# Mutating a minibinder against a carboxymuconolactone decarboxylase family protein

The starting design is a 91-residue helical minibinder that rests its second and third helices against a carboxymuconolactone decarboxylase family protein from Bacteroidota.

Target sequence: MLDDYVAAYNSFRANSGFTPQEQEVVFLSIAYVNNCTYCMAAHSFVGDNMTHVPVEVTDAIRSNSDIPDVKLKALSLFAKSVTMNRGLPTETDIENFLSAGYTQNHILAVISGVGVKTMSNYFNHIFNTPIDDAFKGRVWEKN

Starting design: SKREELERLIEELARVMKILAAKLDGEPTSGMTPEELEEEARSLHDRVLDLYVEIKDDLSDDEAEDFDQVIDQLIEELQMLQAFVRAEERR

Structure prediction before any mutation:
Amino acid sequence: MLDDYVAAYNSFRANSGFTPQEQEVVFLSIAYVNNCTYCMAAHSFVGDNMTHVPVEVTDAIRSNSDIPDVKLKALSLFAKSVTMNRGLPTETDIENFLSAGYTQNHILAVISGVGVKTMSNYFNHIFNTPIDDAFKGRVWEKN
Amino acid sequence: SKREELERLIEELARVMKILAAKLDGEPTSGMTPEELEEEARSLHDRVLDLYVEIKDDLSDDEAEDFDQVIDQLIEELQMLQAFVRAEERR
């Protein structure tokens, strides 16, 4: 079980074709839709300190407001649509994603990201994983 | 140095997490309970994160990238191990 999750997570980080910032935007967007407080705190911390997501982008995802970067906005909207609609985005969603400069391979990468992050979102929900003290500045609740 | 201390903490954390994983799989390991191992791992993890945030701006780009990758993986692995400890407690 743990080995399967870690392998999928590592493959997304290594092979998605997304930059580190884009990878975090995908994870933050999925965590928002799935209402995972642990993953939102953790990936906000990682975005702030490691993958260097601009704070205004992270905060926009956390509050479901307009993302001030056209390409990252398109990525976040697509990741949210795939997650929210259980893999059934509209043709318009797909067209908007591709028009922002993403490729068919990036669609496959978003599917992979949704799968792996939903797995950890569900583990953290069901088993009430405590939020690490280091993430306390980024604790989040969906309003 | 603080970089060497960070490397030592990461190594110690990885060791404790490996023992915890083996314990949850039912292998003969340490006499500590999964809960005690989890508490030790959480303490080490908080120390790793705090120290890294303190020193990351003093590291070269290559050093910071290497630590980013290792620490990101530890965050993911430890959250899953914590979930598994809680799954054991529910039984």

The binder's helix 2 lies along target Phe45, Met50 and the stretch from Pro130 to Phe135. Helix 3 runs from target Met50 past Tyr9 and Tyr5 to Phe123 and Phe127. All structures and binding effects here, however plausible, are computed rather than measured.

Each candidate is built on the working design, the best so far, and compared with it. Mutated residues belong to the binder, and the partners they touch belong to the target.

## Histidine in place of Arg86

Arg86, on helix 3, packs against target Phe127 and Pro130. The histidine variant is predicted to bind less well than the working design. Histidine keeps only the Pro130 contact, which suggests that reaching Phe127 matters here.

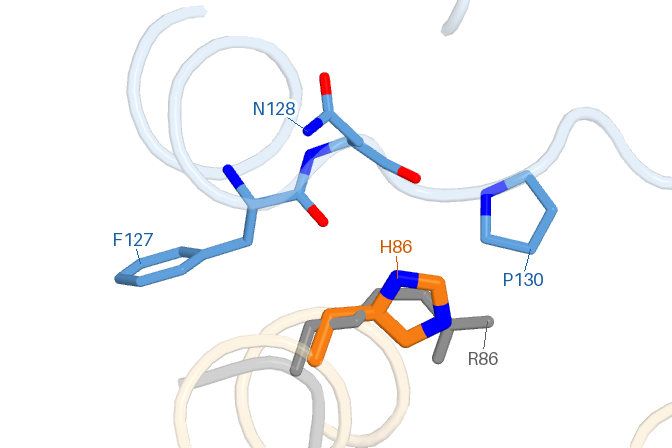
Histidine in place of Arg86 near target Phe127 and Pro130, with the old side chain gray, the new one orange and target residues blue. Here and below, any dashes link polar atoms that lie close in one sampled model; the text goes by what most predictions agree on, which may be fewer bonds.

## Leucine in place of Arg90

Arg90, at the end of helix 3, lies against target Phe127 and hydrogen-bonds to the Ile126 backbone. With leucine, predicted binding stays about level. The packing survives and the hydrogen bond goes, so that bond seems to add little.

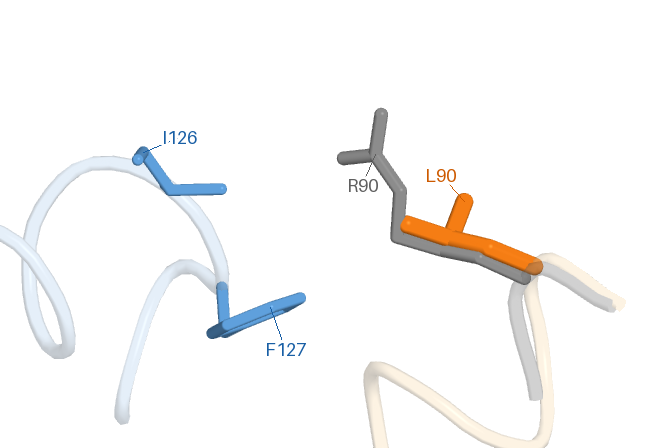
Leucine in place of Arg90, beside target Ile126 and Phe127.

## Phenylalanine, glutamine and glutamate in place of Val53, Met80 and Arg86

Val53 touches target Phe45, Met80 nestles among Leu2, Tyr5 and Phe123, and Arg86 meets Phe127 and Pro130. With these mutations, affinity is expected to fall.

Phe53 adds contacts with target Asn49 and Met50, and Glu86 keeps both partners, but Gln80 loses Tyr5. A polar amide in a hydrophobic pocket may be costly, though the three effects cannot be separated.

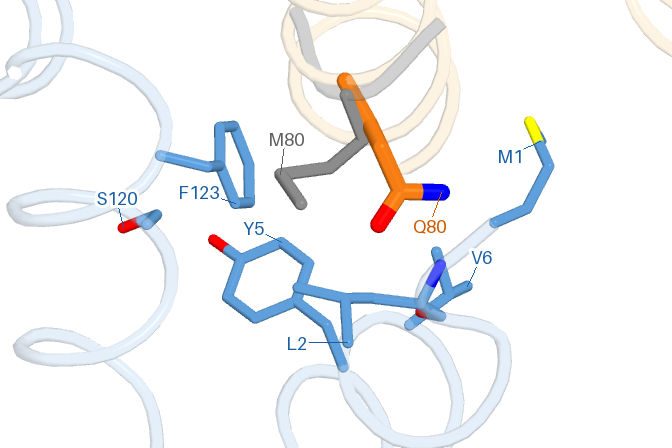
Glutamine in place of Met80, near target Leu2, Tyr5 and Phe123.

## Phenylalanine, leucine and alanine in place of Arg42, Ile75 and Met80

Arg42 rests on target Pro130, Ile75 on Phe135, and Met80 in its hydrophobic pocket. Relative to the working design, this candidate makes the modelled interaction far weaker.

Phe42 shifts to target Asp132, Leu75 stays on Phe135, and Ala80 no longer reaches Leu2. An underfilled pocket is one possible cause, and an aromatic ring beside a carboxylate is another.

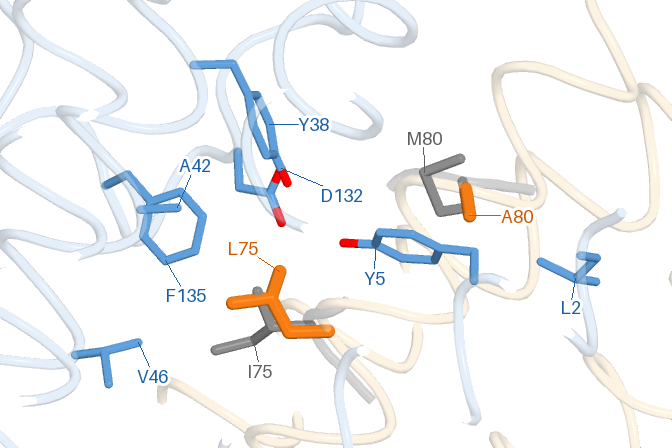
Alanine in place of Met80 and leucine in place of Ile75, with target Leu2, Tyr5 and Phe135.

## Lysine in place of Arg90

Arg90 contacts target Phe127 and the Ile126 backbone. Carrying lysine, the binder is predicted to attach about as firmly. Lysine only grazes Ile126 and Asn128, so even the Phe127 contact appears dispensable at this position.

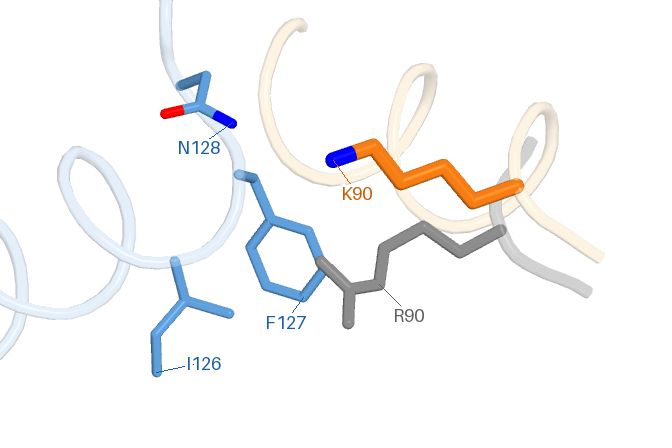
Lysine in place of Arg90, near target Ile126, Phe127 and Asn128.

## Arginine, isoleucine and lysine in place of Gln79, Phe84 and Arg86

Gln79 packs against target Tyr38 and hydrogen-bonds to Asn124. Phe84 covers Met1, Leu2 and Phe123, while Arg86 spans Phe127 and Pro130. This variant's predicted binding falls far short of the working design's.

Arg79 gains hydrogen bonds to target Tyr5 and Ser120 but brings positive charge near Lys117. Ile84 has no steady partner, and Lys86 keeps only Phe127. Repulsion and lost packing may together outweigh the new bonds.

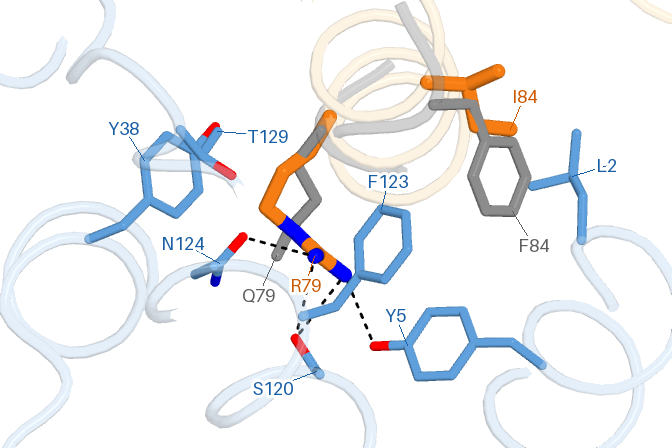
Arginine in place of Gln79 and isoleucine in place of Phe84, with target Leu2, Tyr5, Ser120 and Asn124.

## Arginine in place of Glu76

Glu76, midway along helix 3, hydrogen-bonds to target Tyr5 and His43, packs against Tyr9 and forms a salt bridge with Lys117. With arginine, computed binding goes down. The Tyr9 contact remains, but the hydrogen bonds vanish, and like charge facing Lys117 probably turns attraction into repulsion.

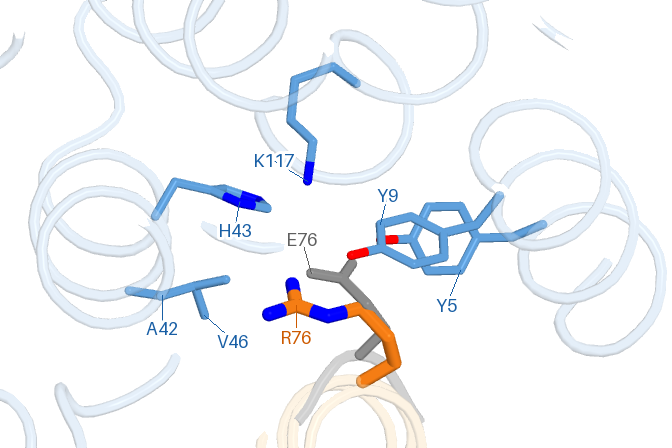
Arginine in place of Glu76, among target Tyr5, Tyr9, His43 and Lys117.

## Valine in place of Met80

Met80 sits among target Leu2, Tyr5 and Phe123. With valine, affinity is expected to rise, and this candidate becomes the working design.

Valine keeps all three partners, and the binder's neighbouring Gln79 now reaches target Phe123. A compact hydrophobic side chain may let the helix settle closer while still filling the pocket.

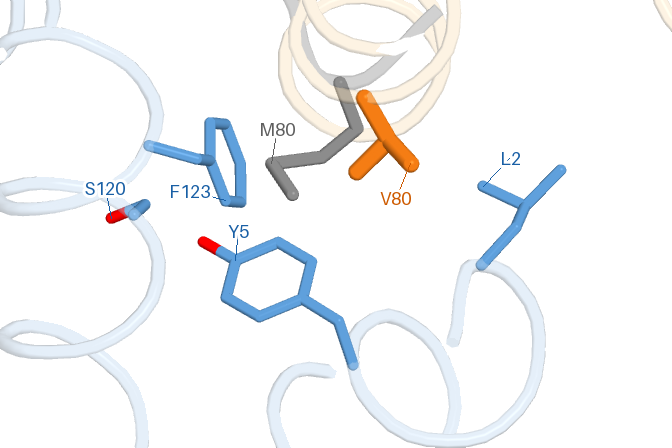
Valine in place of Met80, against target Leu2, Tyr5 and Phe123.

## Leucine, asparagine and arginine in place of His45, Asp68 and Phe84

His45 hydrogen-bonds to target Asp132, Asp68 leans on Met50, and Phe84 now touches only Leu2. Together, these mutations make the modelled interaction stronger, and all three are carried forward.

Asn68 adds a hydrogen bond to the target's Met50 backbone, plausibly because an amide can donate one where a carboxylate cannot. Leu45 merely brushes Asp132, as Arg84 does Met1. The new bond may help, but no candidate isolates it.

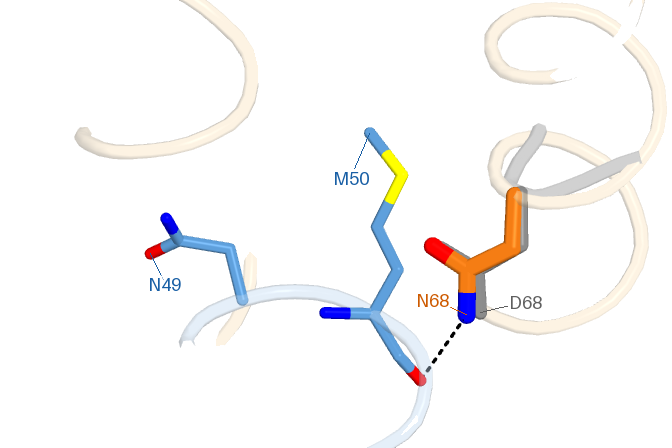
Asparagine in place of Asp68, beside target Asn49 and Met50.

## Asparagine, methionine and glutamate in place of Glu76, Gln79 and Arg86

Glu76 engages target Tyr5, Tyr9 and Lys117. Gln79 meets Tyr38, Phe123 and Asn124, and Arg86 now rests on Phe127 alone. This candidate is predicted to hold on about as firmly as the working design.

Asn76 keeps the Tyr5 hydrogen bond without the salt bridge, Met79 trades its hydrogen bond for wider packing, and Glu86 stays on Phe127. The added packing may offset the lost polar contacts.

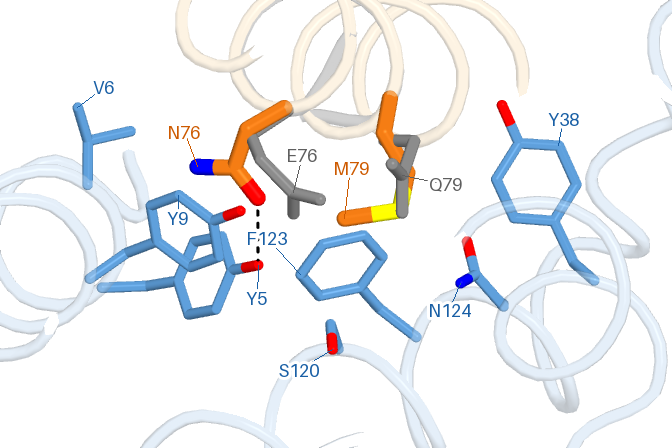
Methionine in place of Gln79 and asparagine in place of Glu76, with target Tyr5, Tyr9, Tyr38 and Phe123.

## Tyrosine, isoleucine and valine in place of Asp46, Tyr52 and Glu76

Asp46 hydrogen-bonds to the backbone of target Asp133 and Ala134, despite the like charge of nearby Asp132. Tyr52 packs against Met50, and Glu76 engages Tyr5, Tyr9 and Lys117. The variant's computed binding trails the working design's by a wide margin.

Tyr46 and Val76 still pack but lose their polar bonds, and Ile52 slips off Met50. These losses may add up across both helices.

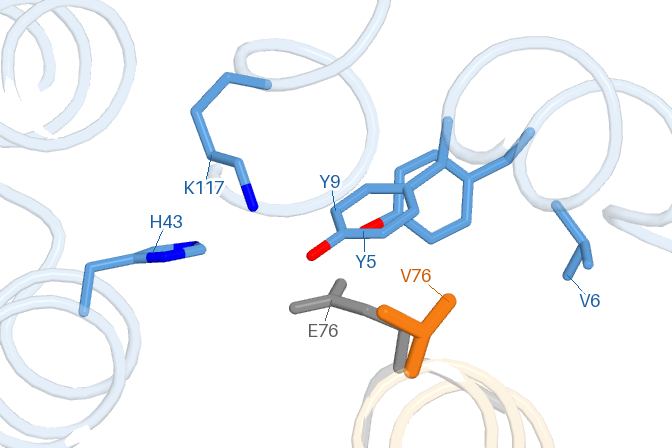
Valine in place of Glu76, near target Tyr5, Tyr9 and Lys117.

## Glutamine in place of Asp50

The binder's Asp50, on helix 2, only just reaches target Ala134. With glutamine, predicted binding stays put. The new side chain finds no lasting partner, as fits a position on the interface's fringe.

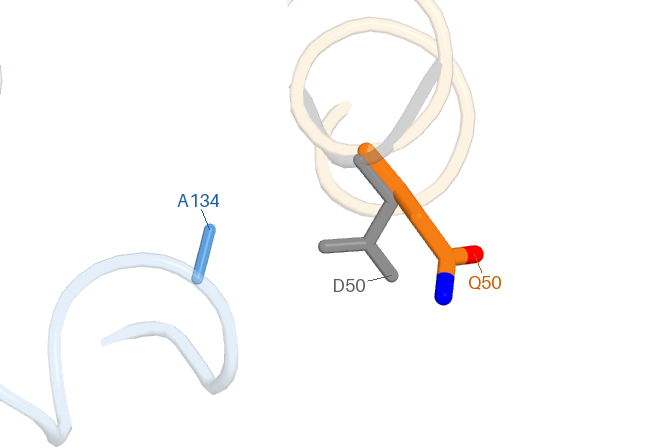
Glutamine in place of Asp50, near target Ala134.

## Lysine, methionine and valine in place of Arg42, Glu76 and Arg86

Arg42 touches target Pro130, Glu76 engages Tyr5, Tyr9 and Lys117, and Arg86 lies on Phe127. With these mutations, affinity is expected to change little.

Lys42 scarcely meets Pro130, Val86 retains Phe127, and Met76 packs against Tyr5, Val6 and Tyr9. Hydrophobic contact may compensate for the missing salt bridge.

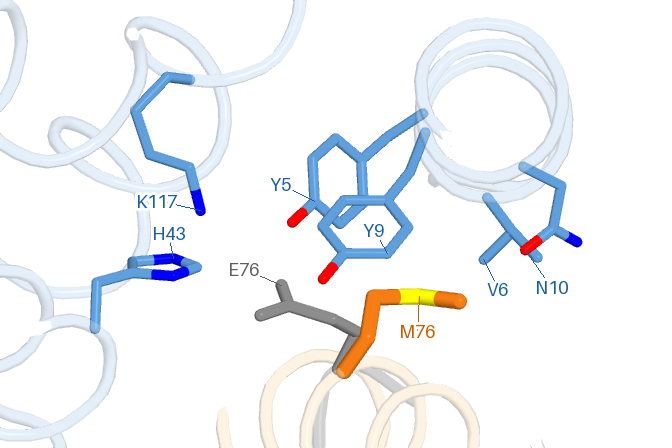
Methionine in place of Glu76, against target Tyr5, Val6 and Tyr9.

## Phenylalanine in place of Asp72

Asp72, on helix 3, packs against and hydrogen-bonds to target Tyr9 and forms a salt bridge with Arg13. Phenylalanine leaves the modelled interaction neither stronger nor weaker. Its ring touches Tyr9, Arg13, Val46, Met50 and Thr51, apparently an even exchange for the polar bonds.

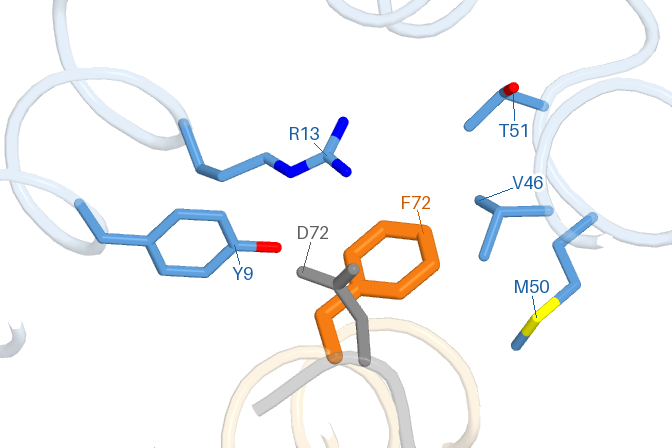
Phenylalanine in place of Asp72, among target Tyr9, Arg13, Val46 and Met50.

## Valine, valine and serine in place of Asn68, Ile71 and Gln73

Asn68 and Ile71 both touch target Met50, with Asn68 bonding to its backbone, while Gln73 skims Asn10. Carrying these mutations, the binder is predicted to attach with similar firmness.

Both valines stay on Met50, and Ser73 hydrogen-bonds to Asn10. Either this replaces the lost backbone bond, or that bond contributes little.

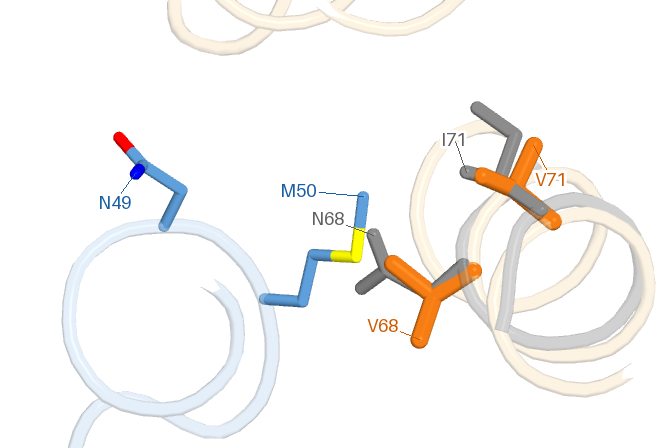
Valines in place of Asn68 and Ile71, beside target Asn49 and Met50.

## Phenylalanine, glutamine and threonine in place of Leu45, Ile71 and Arg90

Leu45 brushes target Asp132, Ile71 packs against Met50, and Arg90 contacts Ile126 and Phe127. This variant's predicted binding roughly matches the working design's.

The binder's Phe45 reaches target Asp132 and Phe135, Gln71 keeps Met50, and Thr90 makes no steady contact. These positions seem tolerant, although gains and losses could be cancelling.

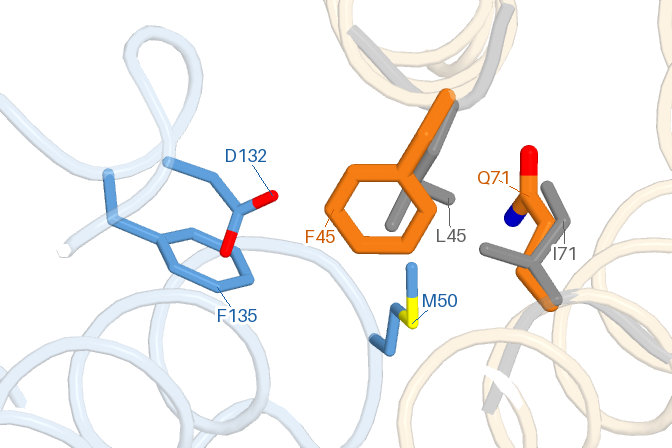
Phenylalanine in place of Leu45 and glutamine in place of Ile71, with target Met50, Asp132 and Phe135.

## The resulting design

The best design overall carries valine in place of Met80, leucine in place of His45, asparagine in place of Asp68 and arginine in place of Phe84. It is predicted to bind far better than the starting design, with a confidently modelled interface.

Final design: SKREELERLIEELARVMKILAAKLDGEPTSGMTPEELEEEARSLLDRVLDLYVEIKDDLSDDEAEDFNQVIDQLIEELQVLQARVRAEERR

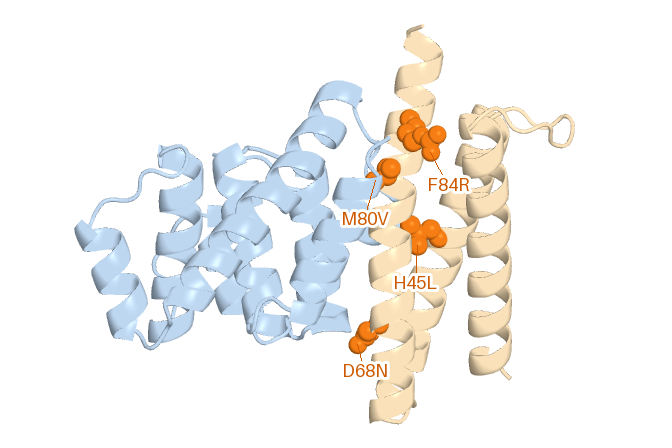
The final complex, with the target pale blue, the binder pale orange and the side chains that differ from the start as orange spheres.

## What this target wants from a binder

The predictions favor a compact hydrophobic side chain at binder position 80, filling the pocket of target Leu2, Tyr5 and Phe123. Valine is the only mutation that improves predicted binding on its own, while glutamine and alanine appear only in poorer combinations.

Near target Lys117, the predictions favor acidic or neutral residues, so avoid arginine at binder position 76 and probably at 79. Position 72 accepts either aspartate or phenylalanine, and position 86 seems to need a side chain that reaches target Phe127.

The best model also keeps binder Leu49, Val53 and Ile75 against target Phe45 or Phe135, Tyr52 and Asn68 against Met50, and Asp46 bonded to the target backbone, though none is tested alone. Binder positions 50 and 90 appear to offer little to gain.